Our target is a ricin B lectin domain-containing protein from the fungus Gymnopus androsaceus JB14. The site is made mostly of loops, with a short piece of strand, and mixes greasy side chains with polar and charged ones.

Here is the target: MSLSSGKYFILNNSNGKDDFAGRNLIEDMSPLPKRVCCPAQGITPFMQETAWDILSIGGDAYQLKSRGAPVGVKDGLLVAYIITEQASDQQWIITPAGNGKYTIQTMDRQTWVAQPEESNQIAVRPQTGAPTELWTIIPAQD

And here is our starting design, a 65-residue minibinder: GYTVDDIKAAIRVELKHNPNLKDPKYKKRFVENSIKFTEKNMKILGFSDDDIKELKDFAKEILAQ

Computed backbone of the complex, before any changes:
């Protein structure tokens, strides 16, 4: 079932907690790409700041923006490009994976992976089928 | 809730894993902005003036390293 364009929360709960994906509330002040994390740091009580813009671009392909910045992959890690000239036109394939979960992948099957025991930045790696690769995507309130 | 220790931990995680912060200019900006943001929002976060002082002392320690 395809997602309509809109605002969503994206969560991973492989560790028994609902960890929200997104940019950290407080980031470095550089113009360089921003880390996209799960859990996104500093979000409670600012949960609405983790909402994603998901834009359907045909079929199962989407553009994803975290706080207005399109996300892409840099060195195998998910980043948000805050400078338009640096932004990739990365398309994301969002596919139902059973039990109300989704995978979020590049065209060549590199998948979002939560890293709760590591840096908290989302990795983009070949799919293994692990629960850290499964995402809940729910509508954010107006 | 969200505590002073949570903020300190988040700062440490970012310093450890964000290569942009290896530049001392960006490290200083990041740490100082983290404290400023927290101070601006201290009422929403449930923080006292003593909590903010603790964070400011933490910032001095981190930036002296």
């Amino acid at each position: 079932m395809s997602l309509s364009s809109g605002k969503y929360f994206i969560l991973n709960n492989s560790n028994g907690k609902d960890d929200f994906a997104g940019r950290n509330l407080i980031e470095d002040m550089s113009p360089l790409p921003k880390r996209v994390c799960c859990p996104a740091q500093g979000i409670t009580p600012f949960m609405q700041e983790t909402a994603w813009d998901i834009l359907s671009i045909g079929g199962d392909a989407y553009q994803l923006k975290s706080r207005g910045a399109p996300v892409g992959v840099k060195d195998g890690l998910l980043v948000a490009y805050i400078i338009t000239e640096q932004a990739s036109d990365q398309q994301w394939i969002i596919t139902p994976a059973g039990n109300g979960k989704y995978t979020i992948q590049t065209m060549d099957r590199q998948t979002w992976v939560a890293q709760p025991e590591e840096s908290n930045q989302i990795a983009v790696r070949p799919q293994t089928g692990a629960p850290t690769e499964l995402w809940t995507i729910i509508p954010a309130q107006d | 809730g969200y505590t002073v220790d949570d903020i300190k931990a988040a700062i440490r995680v970012e310093l450890k894993h964000n290569p942009n912060l290896k530049d001392p200019k960006y490290k200083k900006r990041f740490v100082e902005n983290s404290i400023k943001f927290t101070e601006k929002n201290m009422k929403i976060l449930g923080f006292s003036d003593d909590d903010i002082k603790e964070l400011k002392d933490f910032a001095k320690e981190i930036l002296a390293q």

Every structure here is predicted, and every verdict on binding is computed from those models rather than measured.

At the start, the binder's first helix and the loop after it face the target's Asn24, Asp28, Arg35 and Ser119, while its second helix lies along Ile26, Met29 and Phe46. Each mutant is built on, and compared with, the best design so far, which I'll call the incumbent.

We begin with H17F, R29Q and S34Y, and predicted affinity rises sharply. On the first helix, His17 touched the target's Ser119, and Phe17 reaches Glu118 as well. On the second, Gln29 lies against the target's Met29 as the arginine did, while Tyr34 keeps the serine's contact with Ile26 and adds Met47. The larger rings plausibly cover more surface, though we can't credit any one swap. All three carry forward.

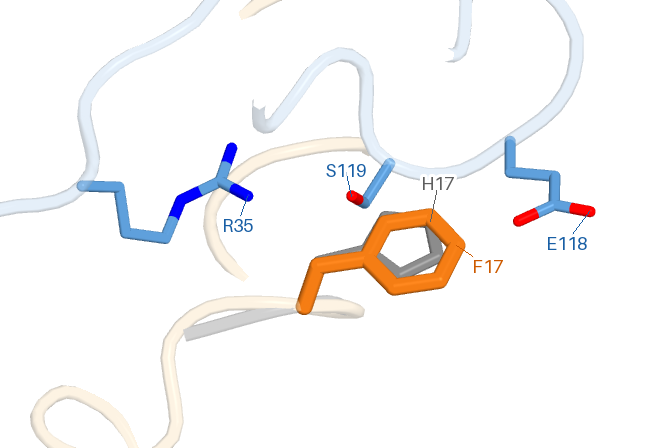
H17F beside target Arg35, Glu118 and Ser119, with the old side chain in gray, the new one in orange and target residues in blue. Throughout, dashed lines are the polar contacts of just the one model drawn; some don't hold up in repeat predictions, and the text doesn't count them.

With F17D, N20L and Y34P, we expect a much weaker binder. The model can't place it reliably, so we reason from the old contacts. The binder's loop residue Asn20 was hydrogen-bonded to the target's Asp28, Ser30 and Pro33 backbone, which a leucine side chain cannot do. Proline may also disrupt the second helix.

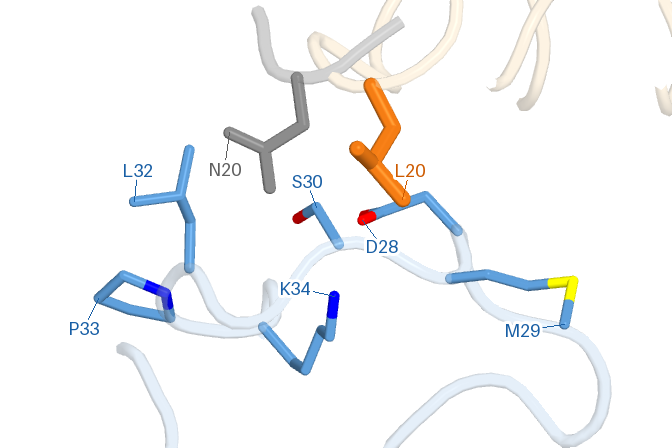
N20L overlaid on the incumbent's pose, near target Asp28, Ser30, Leu32 and Pro33.

Next come F17D, F30I and L45V, and predicted affinity falls steeply, again without a trustworthy pose. On the second helix, Phe30 rested on the target's Ile26 and Glu27, and Leu45 on Met47. Smaller side chains may fall short, and Asp17 could put a negative charge near the target's Glu118.

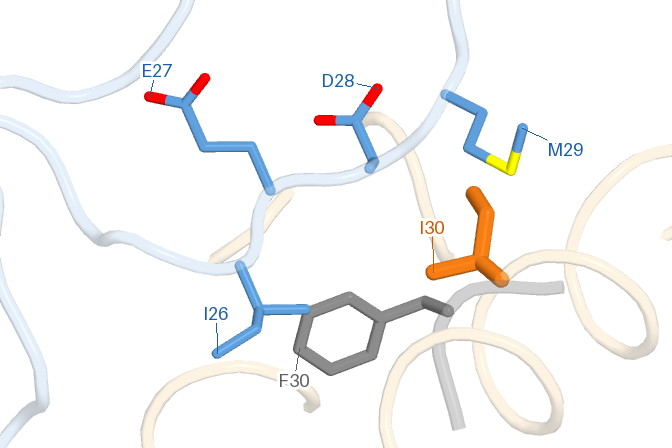
F30I superimposed on the incumbent's pose, beside target Ile26, Glu27 and Asp28.

Now take V13H, which is expected to be a stronger binder. Val13, on the first helix, only grazed the target's Arg35, Ser119 and Asn120. Histidine settles against Ile43, Ser119 and Asn120, and hydrogen-bonds to both the side chain and backbone of Asn120. A longer, polar side chain seems to suit this loop. The binder's Ile7, Tyr34 and Phe37 also gain contact with the target's Phe46, though Phe17 leaves Glu118. This mutant becomes the incumbent.

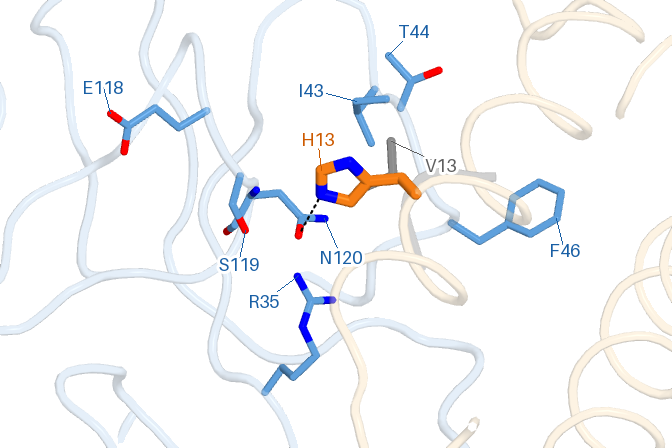
V13H among target Arg35, Ile43, Ser119 and Asn120.

Combining F17H, N20F and F30L sends predicted affinity far down, and leaves the pose uncertain. Phenylalanine can't reproduce Asn20's hydrogen bond to the target's Asp28, and leucine takes away the ring that lay on Ile26 and Glu27. Either might matter, as might restoring histidine beside the target's Ser119.

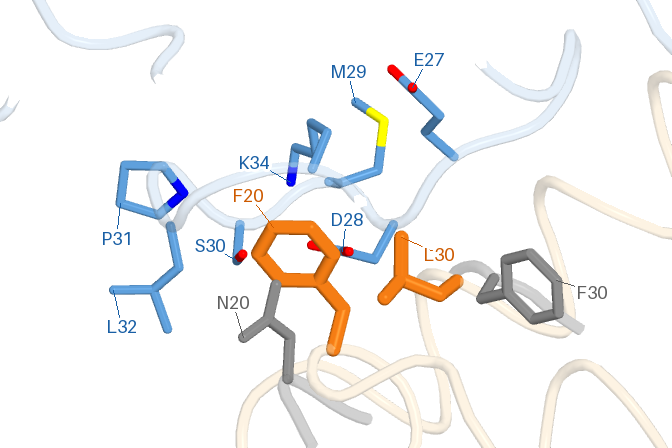
N20F and F30L overlaid on the incumbent's pose, near target Glu27, Asp28 and Leu32.

The mutant with A9Y, F17Q and Y34F is expected to bind much more weakly. On the first helix, Ala9 skimmed the target's Gly42 and Ile43, and tyrosine finds no lasting partner. Gln17 only brushes Arg35 and Ser119. Phe34 loses the tyrosine's packing and backbone hydrogen bond with the target's Phe46, and scarcely reaches Ile26. Perhaps the hydroxyl anchors that ring, but the other swaps cloud the comparison.

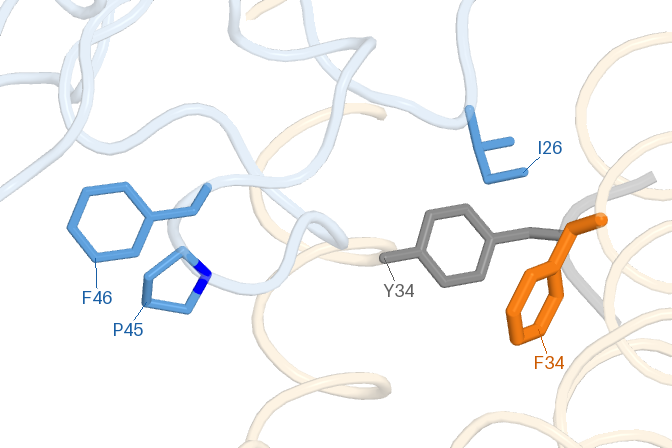
Y34F next to target Ile26, Pro45 and Phe46.

What about N20L by itself? Predicted affinity falls a long way. Asparagine hydrogen-bonded to the target's Asp28 and Pro33 backbone and leaned on Leu32. Leucine ends up against Leu25 instead, in a shifted pose where the binder's Ile7 and Tyr34 lose Phe46. Since the two side chains are similar in size, I infer that the amide's hydrogen bonds help hold the binder in register.

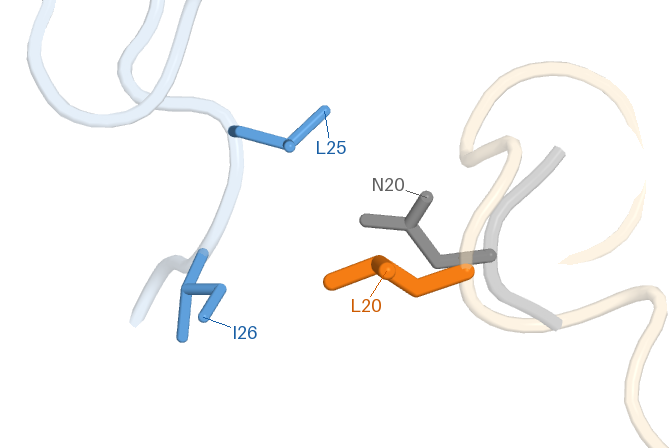
N20L near target Leu25 and Ile26, with the old binder superimposed on the new pose.

Y2L, E14Q and Y34I together give a much weaker predicted binder, and the pose moves. Near the binder's N-terminus, Tyr2 lay on the target's Thr44 and Phe46, whereas leucine meets Gly42 and Thr44. On the first helix, Glu14 made a salt bridge with Arg35 and a hydrogen bond with Asn24; neutral glutamine turns to Ile26. Ile34 holds no consistent contact. Losing the charge pair and both rings from Phe46 could all contribute.

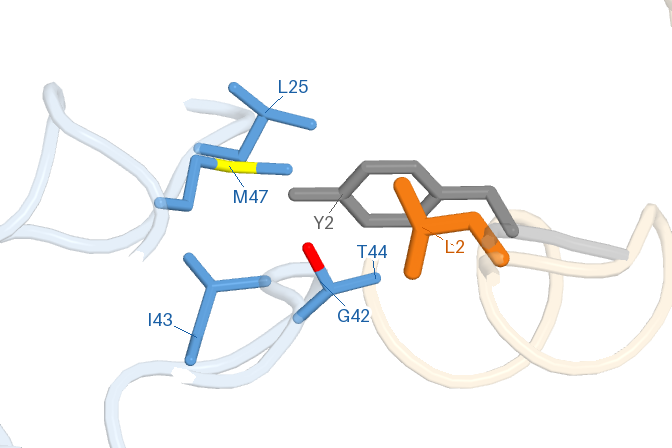
Y2L near target Gly42, Ile43 and Thr44, with the old binder overlaid on the new pose.

For I7V, F30M and F37L, predicted affinity drops heavily and no dependable placement emerges. Ile7, on the first helix, touched the target's Phe46. Phe30 covered Ile26 and Glu27, and Phe37, on the second helix, spanned Leu25, Ile26 and Phe46. The replacements are all hydrophobic too, so size and shape may count here.

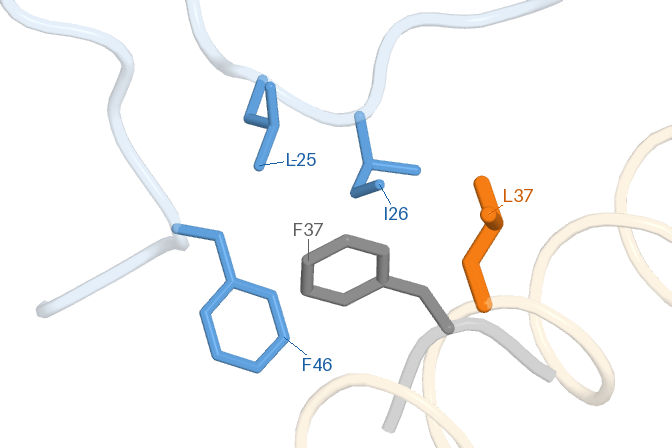
F37L set on the incumbent's pose, beside target Leu25, Ile26 and Phe46.

Then we have N18V, Y26H and Y34R, expected to be a far weaker binder, with no clear pose. The binder's loop residue Asn18 hydrogen-bonded to the target's Asp28, which valine's side chain can't do. Histidine shrinks the second-helix ring that lay on Met29 and Ser30, and Arg34 would bring a charge to greasy Ile26 and Phe46.

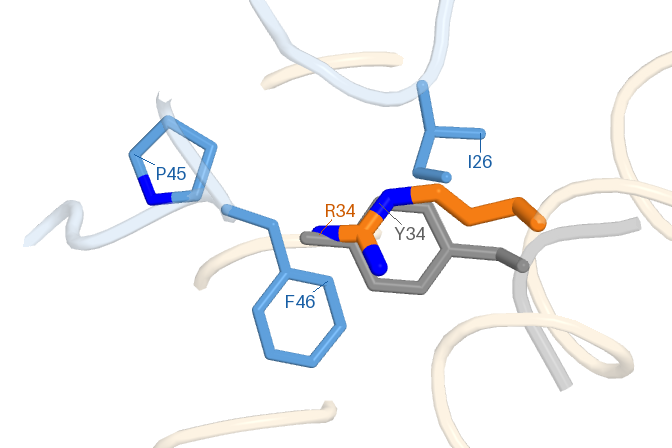
Y34R overlaid on the incumbent's pose, near target Ile26, Pro45 and Phe46.

With F17I, N20S and L21F, predicted affinity falls sharply as the binder shifts. Position 17 trades the target's Ser119 for Arg35, and Phe21, in the binder's loop, touches Asp28 as leucine did. Ser20 still hydrogen-bonds to Asp28 and adds Ser30, but gives up Leu32 and the Pro33 backbone. So keeping a bond to Asp28 isn't enough in this combination.

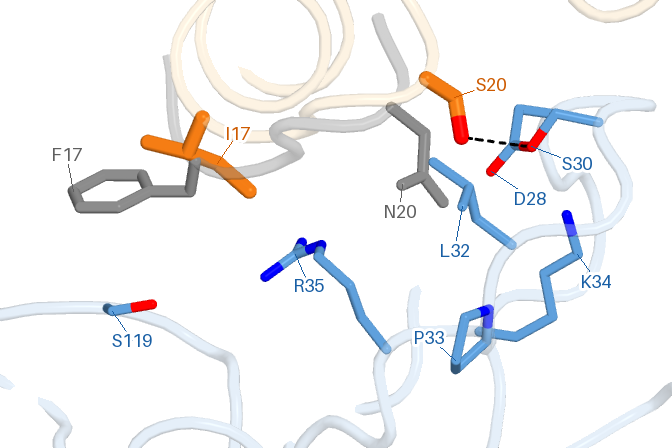
N20S and F17I near target Asp28, Ser30, Arg35 and Ser119.

The single swap Q29V lowers predicted affinity. Glutamine and valine both lie against the target's Met29, so that contact doesn't explain it. Farther away, the binder's Ile7 loses Phe46, and His13 loses Ile43 and moves its backbone hydrogen bond from Asn120 to Ser119, which may reflect a less favorable fit.

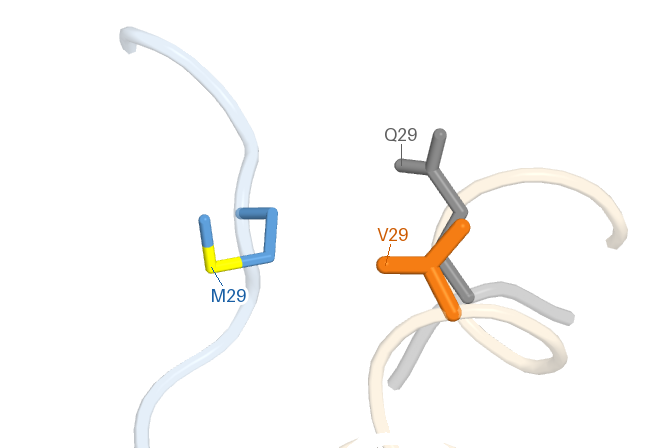
Q29V against target Met29.

Put in Y2W, F17K and L21F, and we expect a much weaker binder, one the model can't seat with confidence. Tyr2 lay on the target's Thr44 and Phe46, Phe17 on Ser119, and Leu21 on Asp28. Bulkier rings could crowd the interface, and Lys17 might be repelled by the target's nearby Arg35.

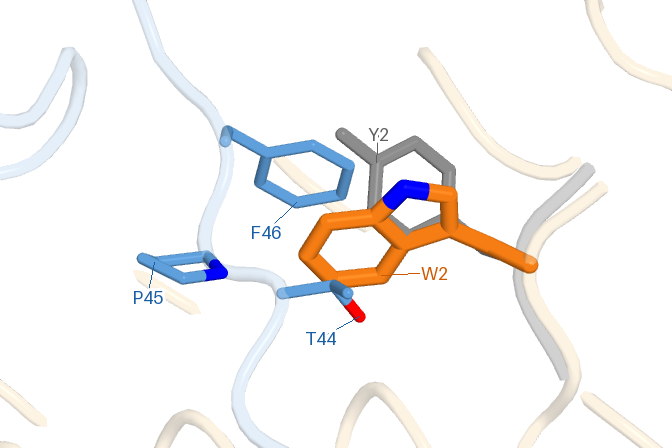
Y2W superimposed on the incumbent's pose, beside target Thr44, Pro45 and Phe46.

Y26F, F37L and L45M make a weaker predicted binder, in an altered pose. Phe26 keeps the tyrosine's contacts with the target's Met29 and Ser30. Leu37 retains Ile26 but loses Leu25 and Phe46, and position 45 leaves Phe46 for Ile43, Thr44 and Pro45. Thinner coverage of Phe46 is one possible reason.

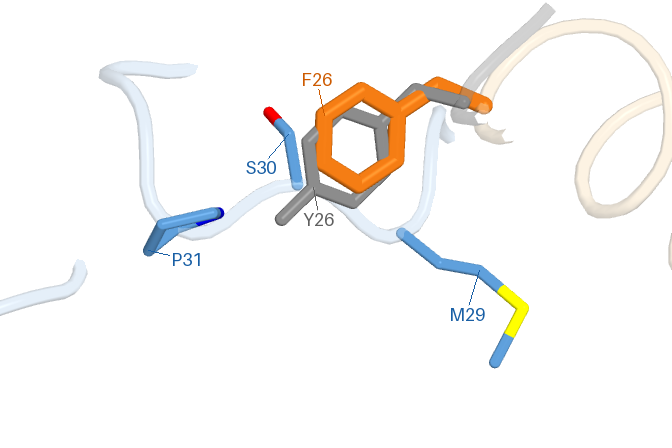
Y26F alongside target Met29, Ser30 and Pro31.

Under Y2W, N18W and Y34V, predicted affinity falls far, and the placement is unreliable. Tryptophan may be too bulky where Asn18 met the target's Asp28 and Arg35. Both tyrosines that touched the target's Phe46 are replaced, and valine has no hydroxyl to offer its backbone.

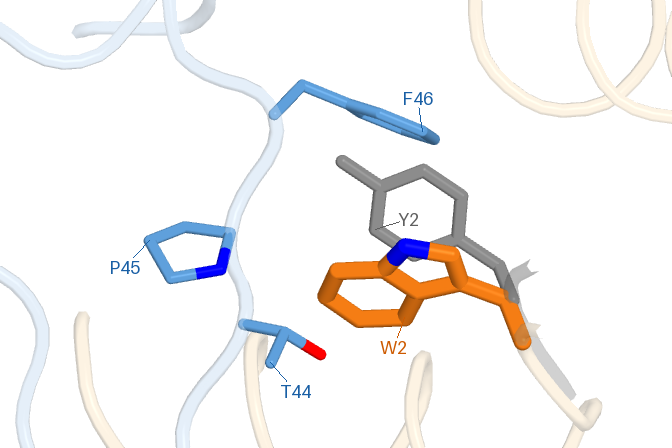
Y2W placed on the incumbent's pose, near target Thr44, Pro45 and Phe46.

E14G, N18K and F30H also give a much weaker predicted binder with no settled pose. Glycine removes the salt bridge to the target's Arg35 and may loosen the helix. Lys18 could pair with Asp28 but would also sit by positive Arg35, and His30 offers Ile26 a smaller, more polar ring.

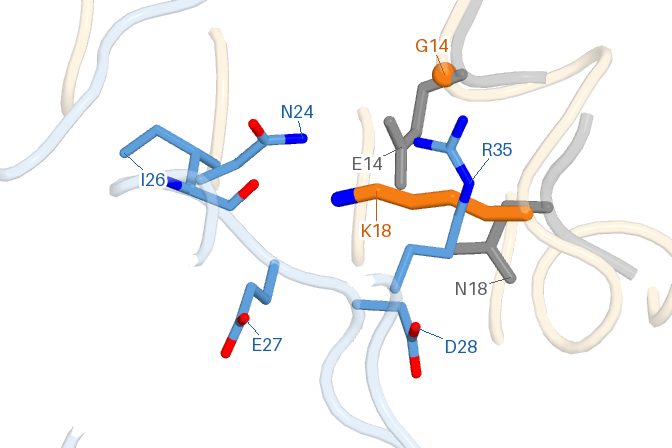
N18K and E14G overlaid on the incumbent's pose, near target Asn24, Asp28 and Arg35.

The best design, then, carries V13H, H17F, R29Q and S34Y. Its interface is modelled with confidence, and it is expected to be a much stronger binder than the start.

Here is its sequence: GYTVDDIKAAIRHELKFNPNLKDPKYKKQFVENYIKFTEKNMKILGFSDDDIKELKDFAKEILAQ

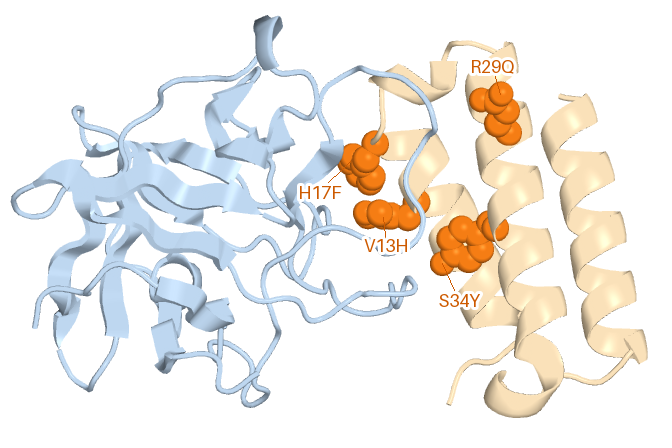
The final complex, with the target in pale blue, the binder in pale orange and side chains that differ from the start as orange spheres.

So what does this target want? Single swaps give the clearest evidence: the predictions favor histidine at binder position 13, hydrogen-bonding to the target's Asn120, asparagine at 20, engaging Asp28 and the Pro33 backbone, and glutamine over valine at 29.

The rest comes from combined swaps and is less certain. The models favor Glu14 opposite the target's Arg35, Asn18 at Asp28 and Phe17 at Ser119. Over the target's Leu25, Ile26 and Phe46, they favor rings at binder positions 2, 30, 34 and 37, with tyrosine at 34 reaching the Phe46 backbone, supported by Ile7 and Leu45. They argue against shrinking those rings, removing the charge at 14, or making the polar loop positions 18 and 20 greasy.